User: The target is a DUF424 domain-containing protein from Halobacteria, possibly just one domain of it, and the binder is a nanobody.

Target: MTDDEGTDAPADAKLLLTERETEEGLLVSVCDADVLGETFEDGELSLSVTEEFYGGDSASTEAVAASLARCDTANLVGEMAVEIAIDEGFVDEANVLDIDGTRHAQLLWM

Starting nanobody: QVQLQESGGGLVQAGGSLRLSCAASGSVFILDSMGWYRQAPGKQREFVAISYLDLTRIAGSVKGRFTISRDNAKNTVYLQMNSLEPEDTAVYYCNVSRGSRSYWGQGTQVTVSA

Structure prediction before any mutation:
Amino acid sequence: MTDDEGTDAPADAKLLLTERETEEGLLVSVCDADVLGETFEDGELSLSVTEEFYGGDSASTEAVAASLARCDTANLVGEMAVEIAIDEGFVDEANVLDIDGTRHAQLLWM
Amino acid sequence: QVQLQESGGGLVQAGGSLRLSCAASGSVFILDSMGWYRQAPGKQREFVAISYLDLTRIAGSVKGRFTISRDNAKNTVYLQMNSLEPEDTAVYYCNVSRGSRSYWGQGTQVTVSA
Repeated sequence: MTDDEGTDAPADAKLLLTERETEEGLLVSVCDADVLGETFEDGELSLSVTEEFYGGDSASTEAVAASLARCDTANLVGEMAVEIAIDEGFVDEANVLDIDGTRHAQLLWM
Repeated sequence: QVQLQESGGGLVQAGGSLRLSCAASGSVFILDSMGWYRQAPGKQREFVAISYLDLTRIAGSVKGRFTISRDNAKNTVYLQMNSLEPEDTAVYYCNVSRGSRSYWGQGTQVTVSA
């Protein structure tokens, strides 16, 4: 038997975190791992959870909260991602968009 | 300053397709919205489609026929127009905006013949 069995990815990764430096500051994108690659639609509006924006690294709840606390703007998709922002007080639940069976929130520090 | 260059317009028969491109130069940020408007002769300019981060919006009159996409690495927004109809004949304008700042291209003519 050769050594062709490698180490598996973390078994419990549930959140994906992307940080992107922009000319307007730090943009943070967070999604539940199970919505990556999905598109959600309501009328004229479409939300796309693309790997370009959301295909970051697995992250703990604590890492996500830390990134959100220091970002200039953020986009969040999914029940767990949005719940973190609500629990930390970064997003008012009244401003959360329910779209096509998922939740979306945006955070702009102004 | 932002400069916009539209391309891809032209004459096409009804039922045909065109793909418009708008390349932006200058200080275009990922947080800017990029989109398309159109203006037929004698009419007011009307909204067609807009892309902002993970969200897009497409005017109901063209939903299902037109698709907007954006390549942030190239600062370029596209409008794929399928199933074109004569009433789609217009000058199509590219727009880049953030808050009160707004930039427009010179427009590209799309003409759909019966």

Where do they meet?

Model: The site consists mostly of strands, with target F53 and Y54 contributed by a helix. The nanobody's CDR2 forms backbone hydrogen bonds with target E44, S46 and S48, CDR1 lies near target T22, L27 and T73, and CDR3 reaches target E24. Numbering is sequential along each chain, not an antibody scheme. All structures and outcomes here are model predictions, not measurements. The parent is the best design so far, and each new design starts from it.

User: What does L55->F do?

Model: It is predicted to diminish binding greatly. In CDR2, L55 rests against target L45, L47 and H104. Phenylalanine keeps these and adds L97, so lost contacts are not the explanation; a rigid ring may fit poorly here.

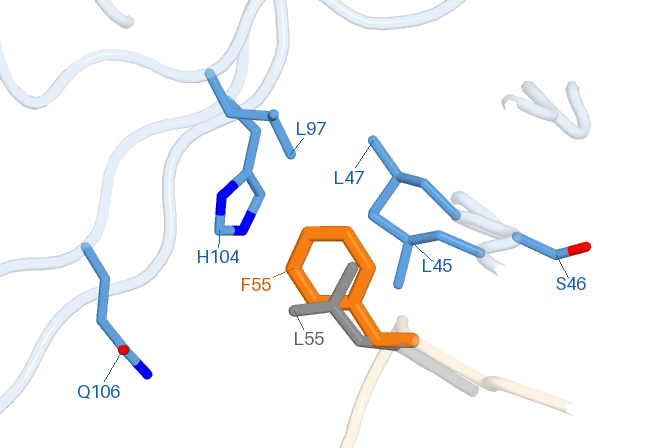
L55->F near target L45, L47, L97 and H104, with the old side chain gray, the new one orange and target residues blue. These views use one predicted model apiece and draw its polar contacts as dashes; the text goes by what most predictions agree on, which may be fewer bonds.

User: And I30->L?

Model: This design is predicted to bind better and becomes the parent. In CDR1, I30 touches target R20, T22, L27 and F53, whereas leucine only grazes L27 and F53. The contacts do not explain the gain.

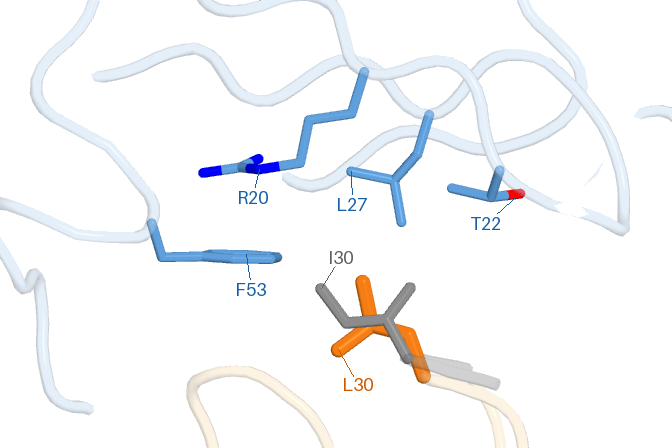
I30->L beside target R20, T22, L27 and F53.

User: How about S100->Y?

Model: The change is predicted to be deleterious. Neither residue at this CDR3 position holds a contact with the target. Binder L55 loses touch with target L45, suggesting an indirect effect.

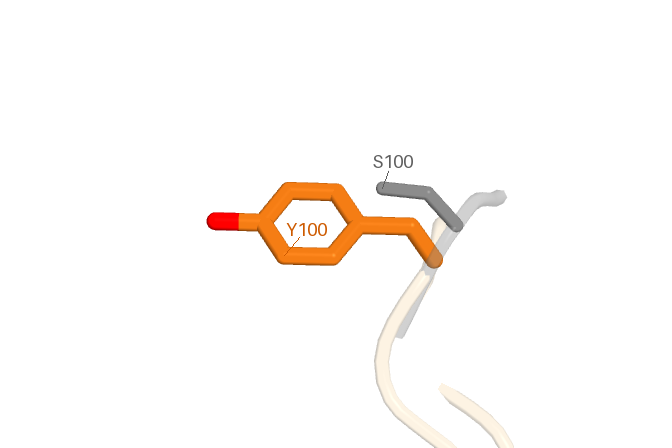
S100->Y, with no target residue near enough to draw.

User: What about L53->F + D54->S + L55->Y + R57->I?

Model: By the model, this design is far less likely to bind, and it cannot be placed reliably. In the parent, these CDR2 residues provide hydrophobic contacts, a hydrogen bond from D54 to target Y54, and a salt bridge from R57 to target E44. No single change can be blamed.

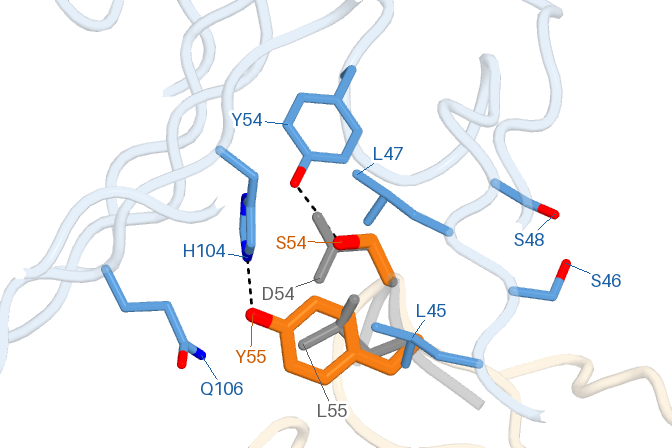
D54->S + L55->Y near target L47, S48, Y54 and H104.

User: And T56->F + R57->K + I58->H?

Model: It is predicted to bind much worse. Binder positions 56 and 58 keep their backbone hydrogen bonds, F56 meets target S48, and binder N72 gains a hydrogen bond to target E52. However, K57 touches target E44 without arginine's salt bridge, which may contribute to the loss.

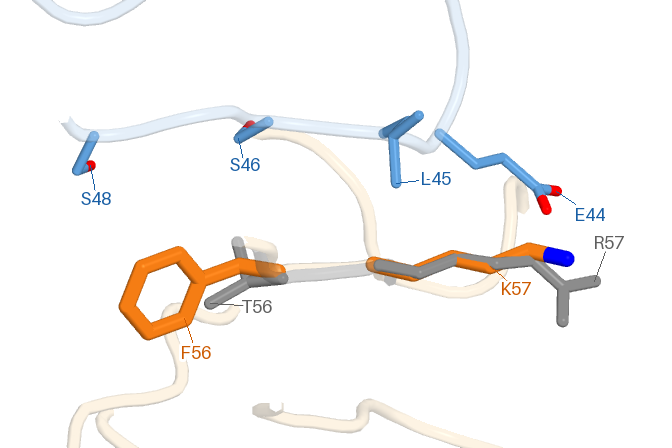
T56->F + R57->K along target E44, L45, S46 and S48.

User: What happens with F29->L + D54->Y + L55->M + R98->Q?

Model: Together they are predicted to diminish binding sharply, leaving no dependable arrangement of the complex. The changes remove D54's carboxylate, which bonds to target Y54, and R98's charge, which pairs with target E24. Either could matter, but their effects are not separated.

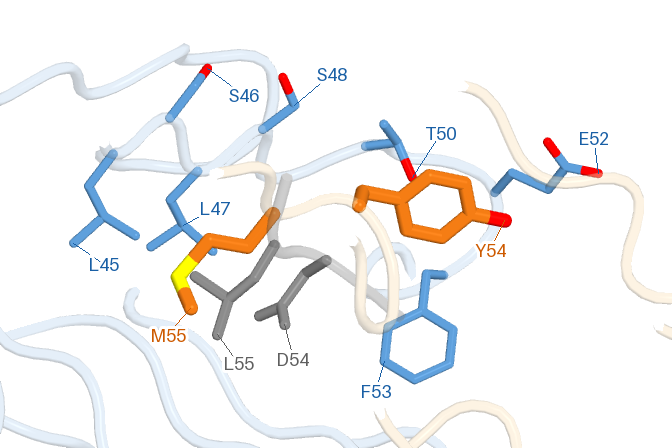
D54->Y + L55->M near target L45, L47, S48 and F53.

User: How does L31->I + L53->P + L55->M + G99->R fare?

Model: This set is predicted to boost binding, and all four changes carry forward. I31 adds target L27 to its contact with T73, while P53 stays against target F53. M55 keeps target L47 and trades L45 and H104 for L97. R99 hydrogen-bonds to the backbone of target E24, where glycine offers no lasting contact. Binder R57 also gains target L45, though K63 loses its salt bridge to target E41. The credit belongs to the set.

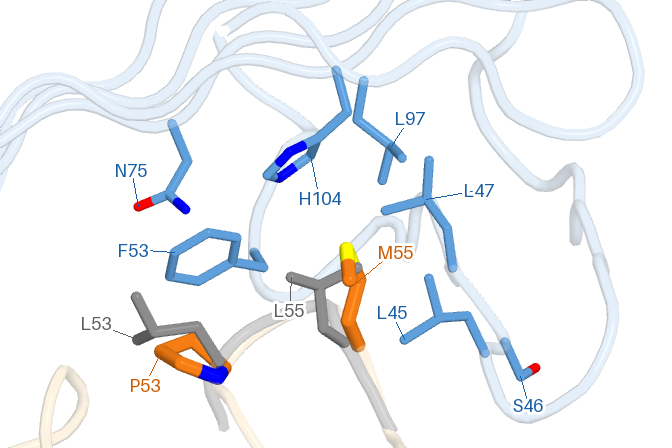
L55->M + L53->P near target L47, F53, L97 and H104.

User: And S27->G + F29->L + R98->G + R99->G?

Model: The design is predicted to bind worse. L29 keeps target E24 but loses E23, and both CDR3 glycines give up the arginines' contacts with E24. Binder position 27 has no stable contact either way. Added glycines may also loosen the loops.

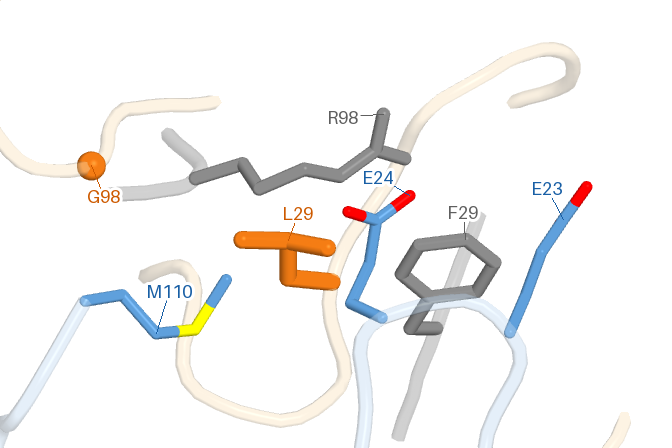
F29->L + R98->G near target E23, E24 and M110.

User: What does P53->F do alone?

Model: It makes the nanobody less likely to bind, by the model. Proline touches only target F53, while the new ring also reaches target L27, Y54 and N75. Binder D54 loses its contact with target F53, so the bulk may disturb this neighbor.

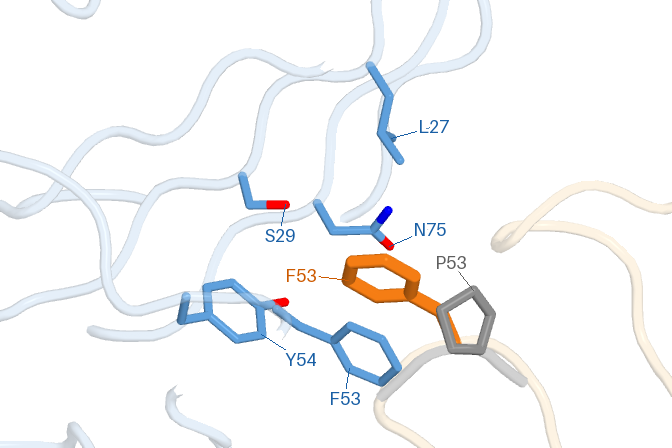
P53->F among target L27, F53, Y54 and N75.

User: What about I31->N + Y52->W + R101->K?

Model: The combination is predicted to be beneficial and becomes the parent. N31 retains isoleucine's contacts with target L27 and T73 and adds hydrogen bonds to T73, N75 and Q106. W52 newly brushes target Q106, and position 101 stays unengaged. Binder D54 gains a hydrogen bond to target N75, and F29 exchanges target E23 for T22 and T73. An amide, able to donate and accept hydrogen bonds, plausibly suits this polar patch, though N31 is not tested alone.

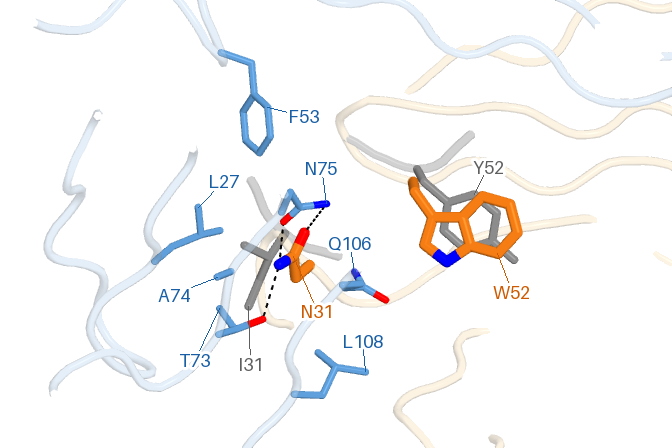
I31->N + Y52->W near target L27, T73, N75 and Q106.

User: And L30->E + D54->N + R57->S + I58->T?

Model: This is predicted to bind far worse, with no trustworthy placement on the target. It puts a charge where L30 meets hydrophobic target L27 and F53, neutralizes D54 amid its hydrogen bonds, and removes the salt bridge to target E44. Any of these could contribute.

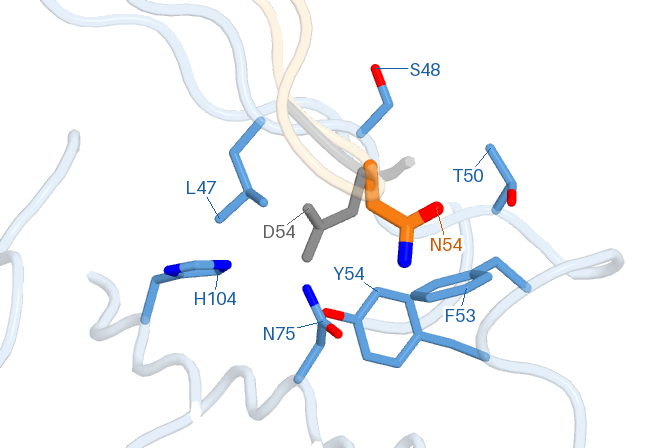
D54->N, laid onto the parent's pose, near target S48, Y54, N75 and H104.

User: How about N31->L + W52->Y + M55->L?

Model: Restoring these starting residues is predicted to be strongly deleterious. L31 still touches target L27 and T73, but its side chain cannot form asparagine's hydrogen bonds. Y52 loses the light contact with target Q106, and L55 loses target L97. Binder F29 and L30 shed contacts too, and new ones from K63 and R99 apparently do not compensate.

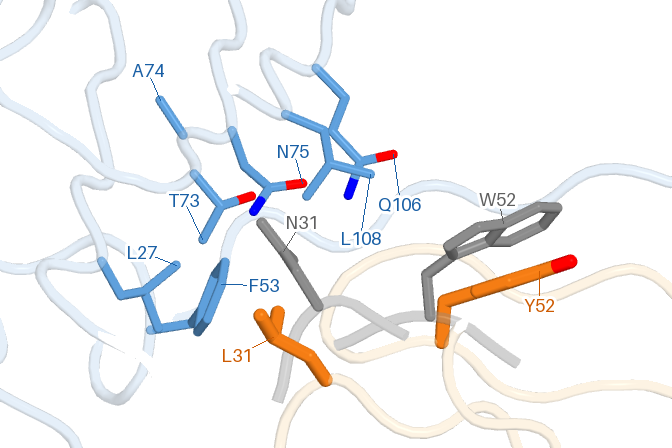
N31->L + W52->Y near target L27, T73, N75 and Q106.

User: What does P53->I do?

Model: It is predicted to be neutral, so the parent keeps proline. Both residues lie against target F53. CDR1 loses some contacts while L30 gains a backbone hydrogen bond to target E24, and these may balance out.

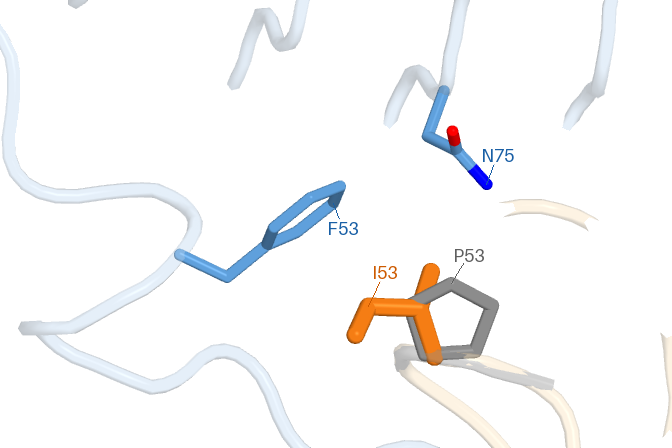
P53->I beside target F53 and N75.

User: And W52->T + M55->F + R99->W?

Model: The model makes this design much less likely to bind. T52 no longer reaches target Q106. W99 stays against target L108 but lacks the hydrogen bond that the parent's R99 makes to its backbone. F55 keeps methionine's partners and adds target S46. As with L55->F, the ring may fit poorly, although here it is not isolated.

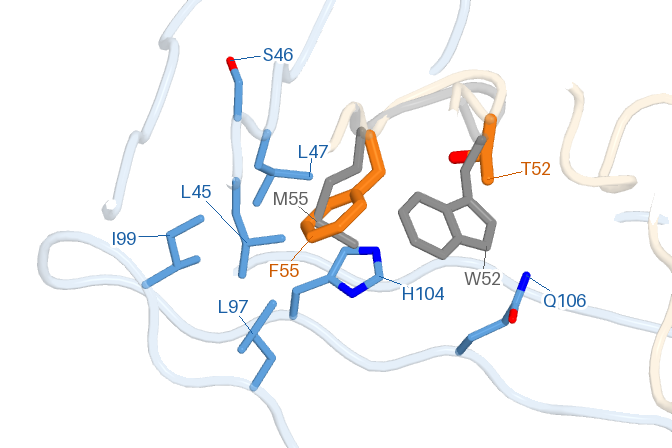
M55->F + W52->T near target L45, L47, L97 and Q106.

User: What happens with N31->L + M55->L + R57->K + R99->L?

Model: These changes are predicted to diminish binding greatly. L55 keeps the same target leucines as methionine, but the other positions lose their polar links: 31 to target T73, N75 and Q106, 57 to target E44, and 99 to the backbone of target L108. Since most other contacts survive, those links probably matter.

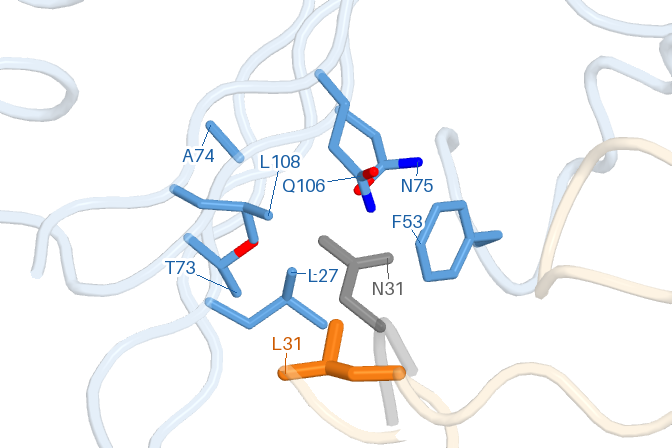
N31->L near target L27, T73, N75 and Q106.

User: How does P53->L + M55->L + R99->G fare?

Model: It is predicted to bind much worse. L53 moves from target F53 to N75, L55 exchanges target L45 and L97 for H104, and G99 lets go of target L108. CDR1 contacts also shift, and binder D32 comes close to target E24, where like charges may repel.

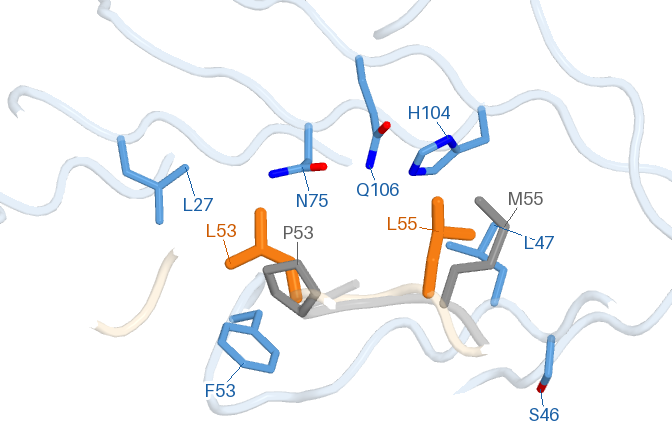
M55->L + P53->L near target L47, F53, N75 and H104.

User: And D54->S alone?

Model: This single change is predicted to be strongly deleterious. Serine keeps the backbone pairing with target S48 and the hydrogen bond to Y54, but loses the bonds to target N75 and H104 and the contacts with L47 and F53. Some CDR1 contacts disappear as well. Aspartate's longer, charged side chain seems to link partners that a hydroxyl cannot span.

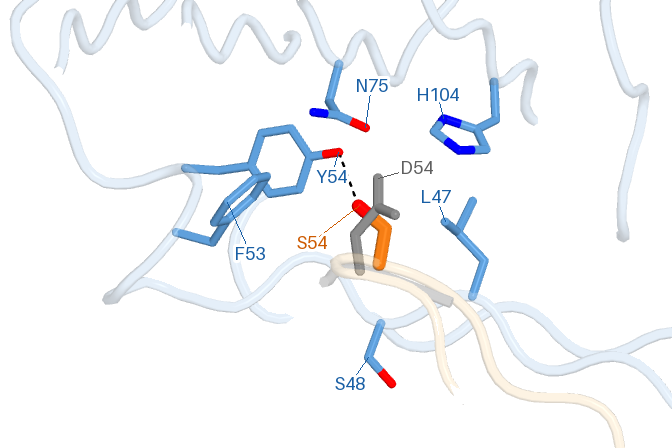
D54->S among target S48, Y54, N75 and H104.

User: Which design is best overall?

Model: It is the parent combining I30->L + L31->N + Y52->W + L53->P + L55->M + G99->R + R101->K. It is predicted to bind far better than the start, with a confidently modelled interface.

Its sequence: QVQLQESGGGLVQAGGSLRLSCAASGSVFLNDSMGWYRQAPGKQREFVAISWPDMTRIAGSVKGRFTISRDNAKNTVYLQMNSLEPEDTAVYYCNVSRRSKSYWGQGTQVTVSA

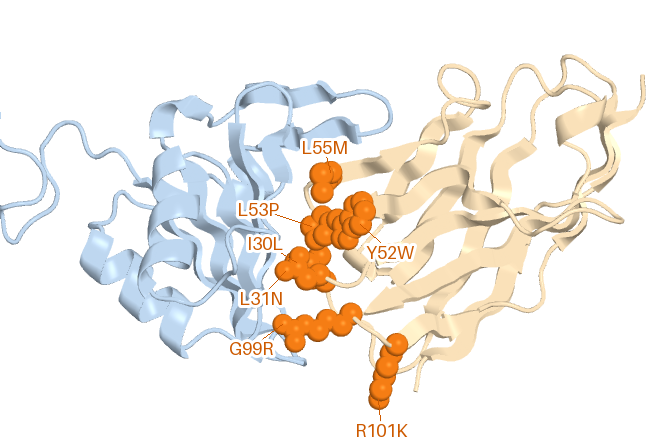
The whole complex, with the target pale blue, the binder pale orange and side chains that differ from the start as orange spheres.

User: What does this target want from a binder?

Model: The predictions favor a CDR2 whose backbone pairs with target E44, S46 and S48, with aspartate at binder position 54 bonding to target Y54, N75 and H104. A single change directly supports that aspartate. Grouped changes point to flexible methionine at 55 against target L45, L47 and L97, and arginine at 57 for the salt bridge to target E44. At 53, proline and isoleucine do about equally well against target F53.

In CDR1, they favor leucine over isoleucine at 30, with phenylalanine retained at 29. Asparagine at 31 appears to suit target T73, N75 and Q106, and arginine at CDR3 position 99 reaches the target backbone, though neither is tested alone.

The predictions argue against phenylalanine at binder positions 53 and 55, tyrosine at 100, and giving up the polar links at 31, 54, 57 and 99. They favor side chains that fit the local shape and meet the target's polar groups over those that merely touch more residues.